The target is a rhodanese-like domain-containing protein from Bacillales. The site in question spans helices, strands and loops, and the binder is a nanobody.

Target sequence: MATLYILFTMALMWTIYQVWPVRYLSCLKMNLRDSINKLPPSIKFLDVRDVTEFDRTHIPDSINISLGRLPFLWHKELSPGDEVMILADSCFKSRKAARILQRKGFRKLYTVHGPVLDHL

Starting nanobody: QVQLVESGGGLVQAGGSLKVSCAASGRTFGLMIFAWFRQAPGKEREFVSGIRRFGSTHYADSVKGRFTISRDNTKNTVSLQMDSLKPEDTAVYYCAAASPFTQSLTLPSDYDYWGQGTQVTVSS

Modelled complex:
Amino acid sequence: MATLYILFTMALMWTIYQVWPVRYLSCLKMNLRDSINKLPPSIKFLDVRDVTEFDRTHIPDSINISLGRLPFLWHKELSPGDEVMILADSCFKSRKAARILQRKGFRKLYTVHGPVLDHL
Amino acid sequence: QVQLVESGGGLVQAGGSLKVSCAASGRTFGLMIFAWFRQAPGKEREFVSGIRRFGSTHYADSVKGRFTISRDNTKNTVSLQMDSLKPEDTAVYYCAAASPFTQSLTLPSDYDYWGQGTQVTVSS
């Protein structure tokens, strides 16, 4: 009984953590093309989709680092002082990427509503 | 809204050098891509050189190795250094700007903002 309660509580806490808002992530509710004039001029576009999806179509000059590789490879293309627009297939993946970068010291993170393909 | 103003044109001897500059107004300079186009009398406007947000450059074959495009995001300027100039380089040079989502650099129809042009004349 106590063991099952502890396991349930840990699973619940893990679930809450996964969906918890990311403090330094701003979600733009507008289409990316329509919001360009509201973006910082030095913003970097980070596409966290797999390379196969990225190679089919992507925003020109965007950086591709898949979500699974992001914790290990972010430093090759990004610095914690950068302003980063996170592009993903889902809001859940955008939050995961933002949480990874926030742990690395990033404080200026942006995403847009909906999958990246809706903005291409 | 971006306004583009070219400067630096003039008369130069063949084999000489000239630098043309494009001053851009507006807060979106760092987000834009830029290109130089030129139009000689009796000819269609042609692509010369383009530069993307983070410095990736492209050149027409006729100018490759002689021209260098650059951008300075602190001064909001785009420059074209033209070396080893030839009489066939004589044209009005136009600065153009487009959104970062533009896939091709070479098509005039893809550029939303244009300067008035600056005359470059290369004498024999």
């Amino acid at each position: 009984m106590a063991t099952l309660y502890i396991l349930f509580t840990m699973a619940l806490m893990w679930t809450i953590y996964q969906v918890w808002p990311v403090r330094y992530l701003s979600c733009l509710k507008m289409n990316l093309r329509d919001s360009i004039n509201k973006l910082p001029p030095s913003i970097k576009f980070l596409d966290v989709r797999d390379v196969t999806e990225f190679d089919r179509t992507h925003i020109p000059d965007s950086i591709n680092i898949s979500l699974g590789r992001l914790p290990f490879l972010w430093h090759k293309e990004l610095s914690p002082g950068d302003e980063v627009m996170i592009l993903a297939d889902s809001c859940f993946k955008s939050r995961k990427a933002a949480r990874i970068l926030q742990r690395k010291g990033f404080r200026k993170l942006y995403t847009v509503h909906g999958p990246v393909l809706d903005h291409l | 809204q971006v306004q583009l103003v070219e400067s630096g044109g003039g008369l130069v001897q063949a084999g000489g050098s000239l630098k043309v500059s494009c001053a851009a107004s507006g807060r979106t300079f760092g987000l834009m891509i830029f290109a130089w186009f030129r139009q000689a009398p009796g000819k269609e406007r042609e692509f010369v050189s383009g530069i993307r947000r983070f410095g990736s450059t492209h050149y027409a074959d006729s100018v490759k190795g002689r021209f260098t495009i650059s951008r300075d995001n602190t001064k909001n300027t785009v420059s074209l250094q033209m070396d080893s100039l030839k009489p066939e380089d004589t044209a009005v040079y136009y600065c153009a700007a487009a959104s970062p989502f533009t896939q091709s650099l070479t098509l005039p129809s893809d550029y939303d903002y244009w300067g008035q042009g600056t005359q470059v004349t290369v004498s024999s």

Residues are numbered sequentially along each chain, without an antibody numbering scheme. All structures and binding effects described here are computed, not measured.

At the start, the nanobody's CDR1 meets the target between Ile36 and Pro41 through Arg27, Thr28 and Leu31. In CDR2, Arg52 forms a salt bridge with target Asp61, and Arg53 hydrogen-bonds to the target backbone. CDR3 contributes Pro100, Phe101 and Gln103. Each mutant is made from, and compared with, the best nanobody so far, called the working design.

## Mutant 1

Mutating Phe101 to His makes predicted affinity fall sharply. The phenyl ring rests against target Leu32, Arg33, Ile36 and Ile59, whereas the mutant cannot be placed reliably on the target. Histidine is probably too small and polar for this largely hydrophobic patch.

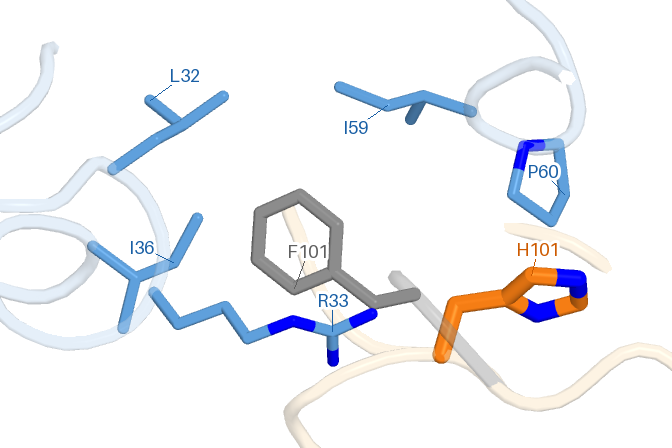
Phe101 to His, overlaid on the earlier pose near target Leu32, Arg33, Ile36 and Ile59, with the old side chain gray, the new one orange and target residues blue. In every panel, a dashed line is a polar contact in that particular model; some don't hold up in repeat predictions, and the text doesn't count them.

## Mutant 2

With Thr28 to Asp, Gly30 to Asp and Arg52 to Tyr, the nanobody is predicted to bind far worse. The original residues lie by target Asn37, Pro41 and Asp61, respectively, and no convincing complex emerges without them. Adding two negative charges while removing a salt bridge may be responsible, but the effects cannot be separated.

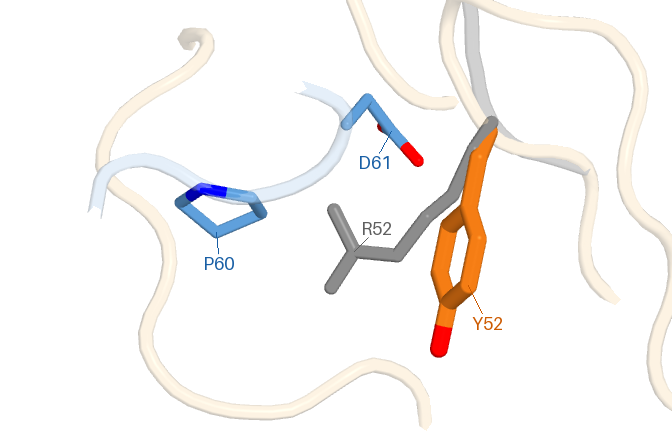
Arg52 to Tyr, overlaid on the earlier pose near target Pro60 and Asp61.

## Mutant 3

Pro100 to Tyr greatly reduces predicted binding. Proline sits against target Ile36, but the mutant's binding mode is uncertain. The large phenol ring may not fit, or it may reshape CDR3.

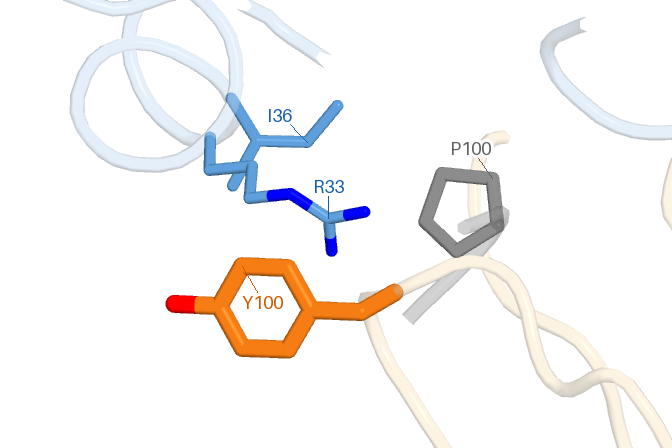
Pro100 to Tyr, overlaid on the earlier pose beside target Arg33 and Ile36.

## Mutant 4

Pro100 to Ile increases predicted affinity and enters the working design. Position 100 trades its contact with target Ile36 for one with Phe45. Nanobody Leu31, Phe54 and Phe101 also gain contacts, with target Leu39, Asp61 and Phe45, respectively. Proline thus appears dispensable, and a branched aliphatic side chain seems to suit this hydrophobic surface better than tyrosine.

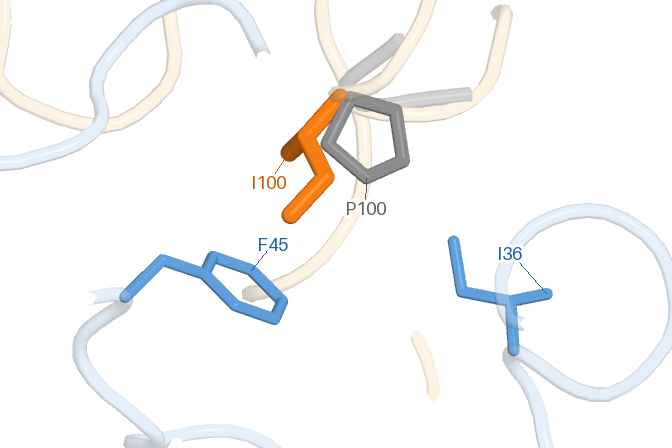
Pro100 to Ile, with target Ile36 and Phe45.

## Mutant 5

The combination of Leu31 to Phe, Phe54 to Arg and Ser99 to Asn is predicted to bind more tightly, and all three carry forward.

Phe31 keeps leucine's contacts with target Ile36, Leu39 and Pro41 and extends to Ile43 and Phe45. In CDR2, Arg54 still lies against target Asp61, and adds contact with Ile63 and a salt bridge to Glu77. In CDR3, Asn99 only grazes target Arg33, as serine did Ile36.

Elsewhere, the backbone of nanobody Arg53 gains a hydrogen bond to target Asp61, while nanobody Arg52 loses its salt bridge. Ile100 reaches target Ile59, and Phe101 leaves target Phe45. Wider hydrophobic coverage and the new charge pair are plausible causes, though this mutant isolates neither.

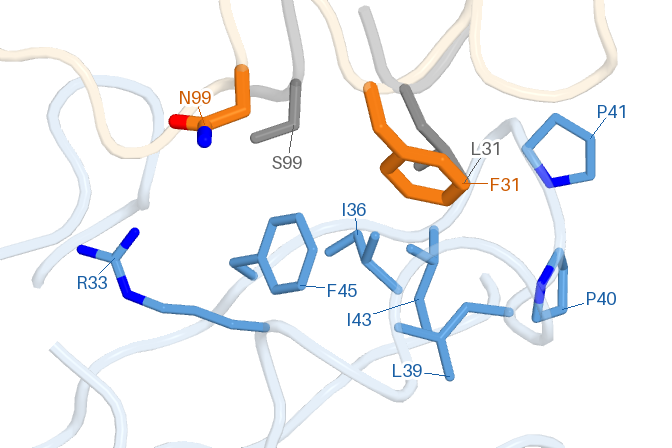
Leu31 to Phe and Ser99 to Asn, with target Arg33, Ile36, Leu39, Pro41, Ile43 and Phe45.

## Mutant 6

Ile33 to Asp, Arg54 to Ala and Phe101 to Leu together decrease predicted affinity steeply. No dependable placement is found. The mutations remove the salt bridge to target Glu77, shrink a hydrophobic side chain, and put an acid in CDR1 where isoleucine brushes target Asp61. Any of these could contribute.

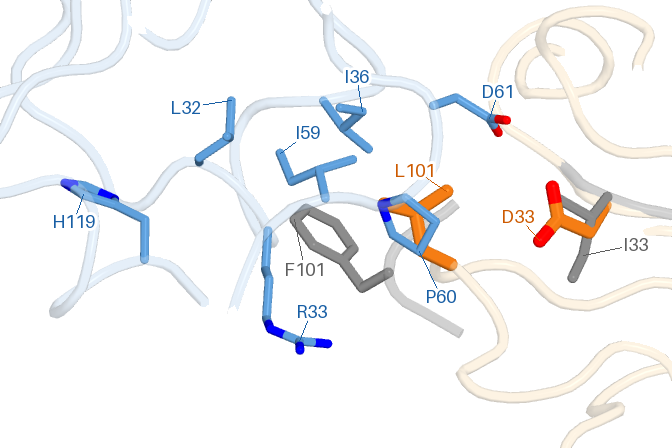
Phe101 to Leu and Ile33 to Asp, overlaid on the earlier pose near target Leu32, Ile36, Ile59 and Asp61.

## Mutant 7

When Arg54 is mutated to His, predicted binding is reduced. Histidine stays against target Asp61 but loses Ile63 and the Glu77 salt bridge, presumably because it is shorter and mostly uncharged. Nanobody Arg27 also loses its hydrogen bond to the backbone of target Asn37.

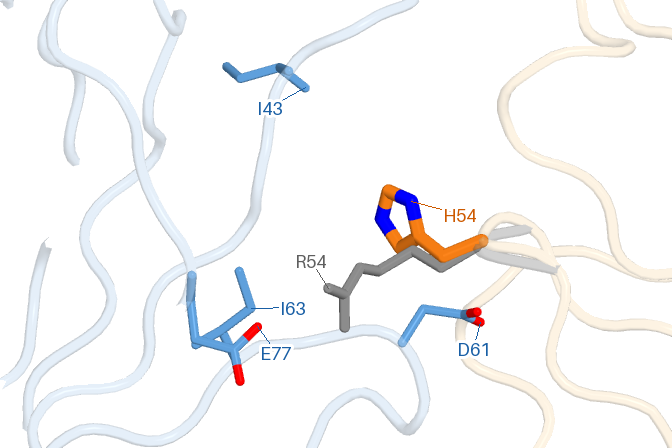
Arg54 to His, with target Asp61, Ile63 and Glu77.

## Mutant 8

The Arg53 to Ala mutant is predicted to bind more weakly. Alanine keeps the main-chain hydrogen bond to target Asp61 but cannot replace arginine's bonds to the backbone of target Pro41 and Ile43. The bond from Arg27 to target Asn37 goes too. Target Asp61 gains a salt bridge from nanobody Arg52 and a backbone hydrogen bond from nanobody Arg54, apparently too little to compensate.

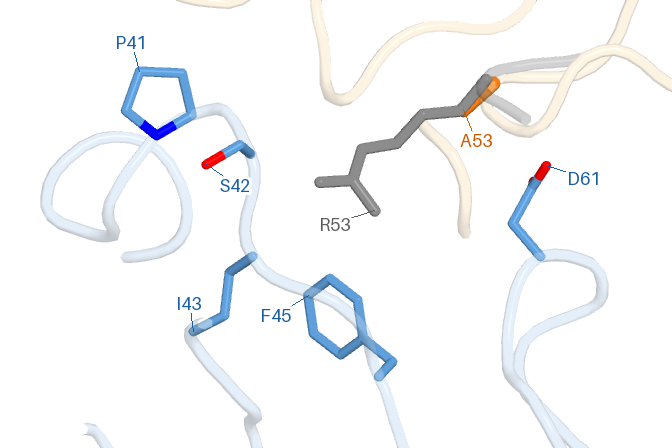
Arg53 to Ala, with target Pro41, Ile43 and Asp61.

## Mutant 9

With Gly30 to Ala, predicted affinity rises, and this becomes the working design. Glycine hardly reaches target Pro41, while alanine's methyl group settles against it and may also stiffen CDR1. Arg27 again loses its bond to target Asn37, which suggests that this loss alone does not explain the previous two outcomes.

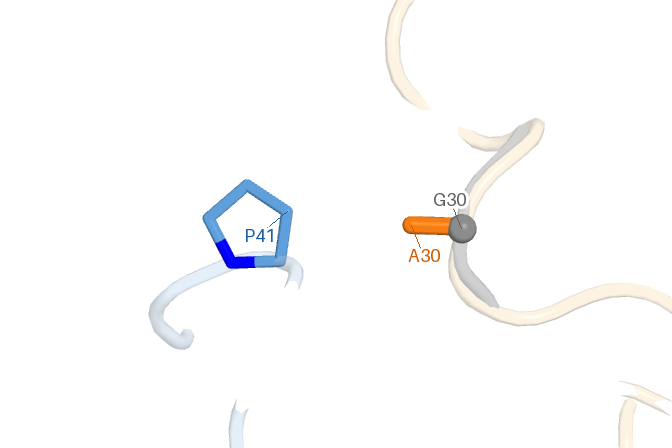
Gly30 to Ala, beside target Pro41.

## Mutant 10

Thr102 to Asp gives a nanobody predicted to bind much worse. This CDR3 threonine makes only glancing contact with target Pro60, and the mutant has no well-defined placement, so the contacts do not explain the loss. A negative charge may be poorly tolerated here.

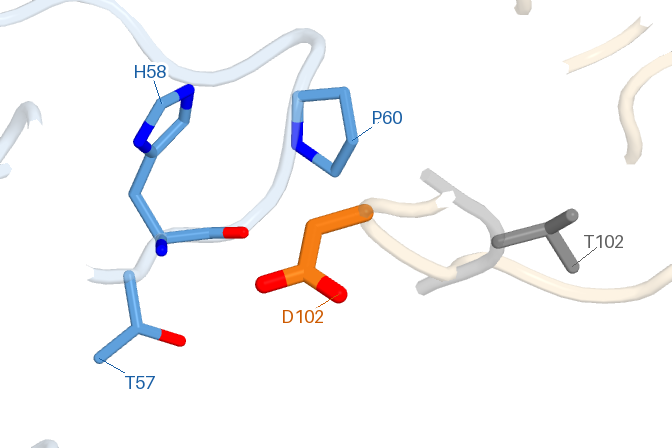
Thr102 to Asp, overlaid on the earlier pose near target Thr57, His58 and Pro60.

## Mutant 11

On changing Arg52 to Phe, predicted affinity decreases. Both side chains lie against target Pro60 and Asp61, so no lost contact accounts for it. A positive charge near that aspartate may help even without a direct salt bridge.

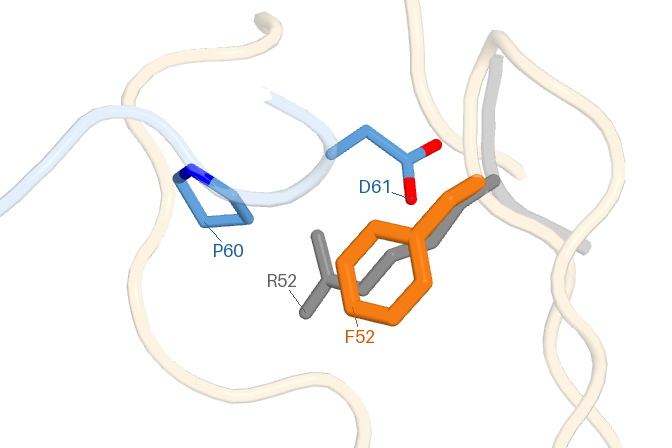
Arg52 to Phe, with target Pro60 and Asp61.

## Mutant 12

The Arg54 to Ile mutant is predicted to bind worse. Like histidine, isoleucine retains target Asp61 but gives up Ile63 and Glu77. Nanobody Ile100 also loses touch with target Ile59. Two chemically different replacements now suggest that position 54 benefits from arginine's length and charge.

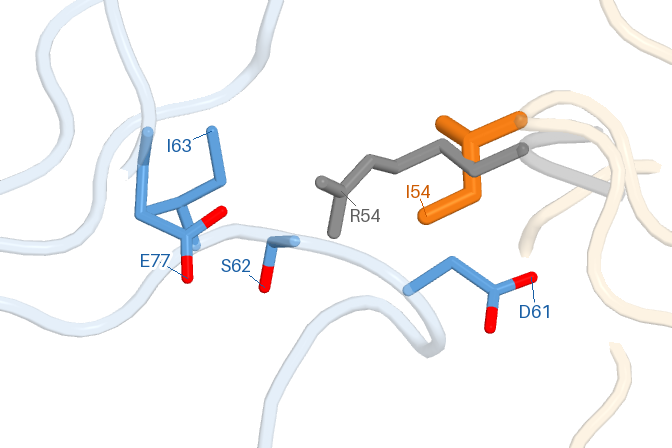
Arg54 to Ile, with target Asp61, Ile63 and Glu77.

## Mutant 13

Phe101 to Leu, this time alone, strongly reduces predicted binding. Leucine keeps target Arg33, Ile36 and Ile59 but misses Leu32. Nearby, nanobody Phe31 loses target Phe45, and nanobody Ile100 loses target Ile59. Hydrophobicity alone seems insufficient: the full ring may both fill the patch and support neighboring contacts.

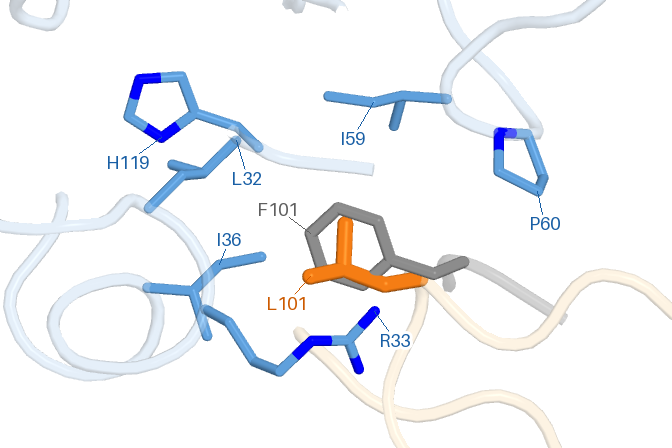
Phe101 to Leu, with target Leu32, Arg33, Ile36 and Ile59.

## Mutant 14

With Arg53 to Ser, predicted affinity falls a long way. Serine hydrogen-bonds to target Asp61 through both backbone and side chain, but the bonds to target Pro41 and Ile43 vanish. As with alanine, the likely problem is a side chain too short to reach that loop.

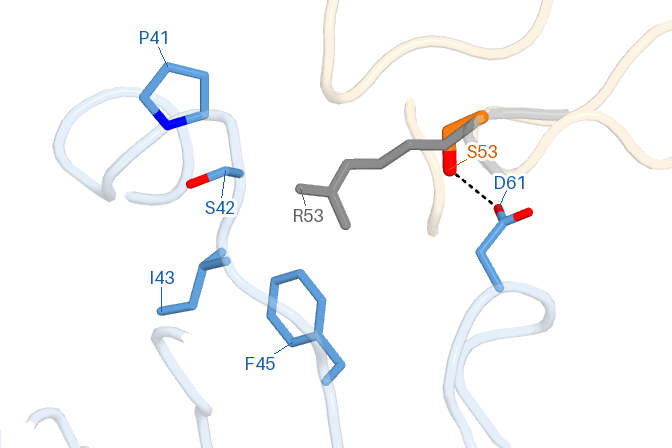
Arg53 to Ser, with target Pro41, Ile43 and Asp61.

## Mutant 15

The Phe101 to Glu mutant is predicted to bind far more weakly. Its position on the target is unresolved. Burying a carboxylate among target Leu32, Ile36 and Ile59 in place of the phenyl ring is probably costly, even with target Arg33 nearby.

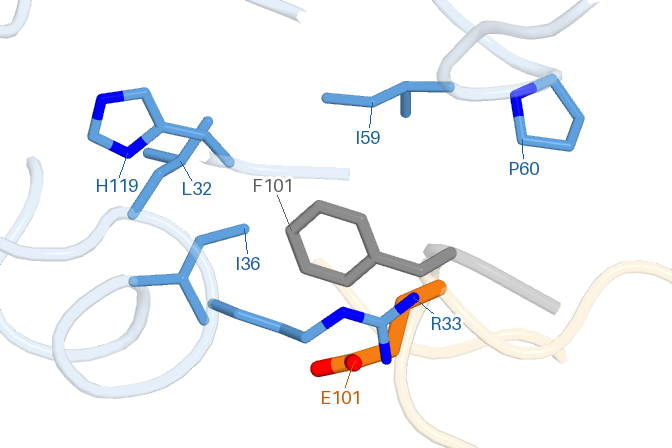
Phe101 to Glu, overlaid on the earlier pose near target Leu32, Arg33, Ile36 and Ile59.

## What the predictions favor

The best design is mutant 9, which carries Gly30 to Ala, Leu31 to Phe, Phe54 to Arg, Ser99 to Asn and Pro100 to Ile. It is predicted to bind far better than the starting nanobody, and its interface is modelled with confidence.

Final nanobody: QVQLVESGGGLVQAGGSLKVSCAASGRTFAFMIFAWFRQAPGKEREFVSGIRRRGSTHYADSVKGRFTISRDNTKNTVSLQMDSLKPEDTAVYYCAAANIFTQSLTLPSDYDYWGQGTQVTVSS

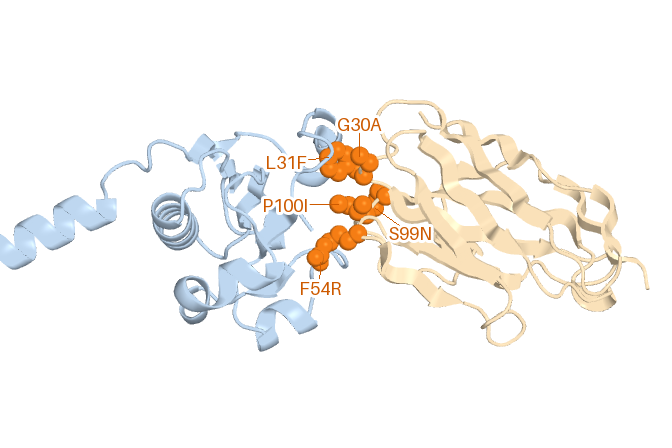
The final complex, with the target pale blue, the nanobody pale orange and side chains that differ from the start as orange spheres.

The predictions favor a binder that covers target Leu32, Ile36, Phe45 and Ile59 with closely fitting hydrophobic side chains. That means phenylalanine at nanobody position 101, isoleucine at 100 and probably phenylalanine at 31, although the last is tested only in combination. A small methyl group at position 30 adds contact with target Pro41.

Beside this patch, they favor three long, positive side chains in CDR2: Arg52 near target Asp61, Arg53 reaching the backbone of target Pro41 and Ile43, and Arg54 pairing with target Glu77. They disfavor shorter or neutral replacements for these arginines, smaller or polar residues at 101, tyrosine at 100 and aspartate at 102.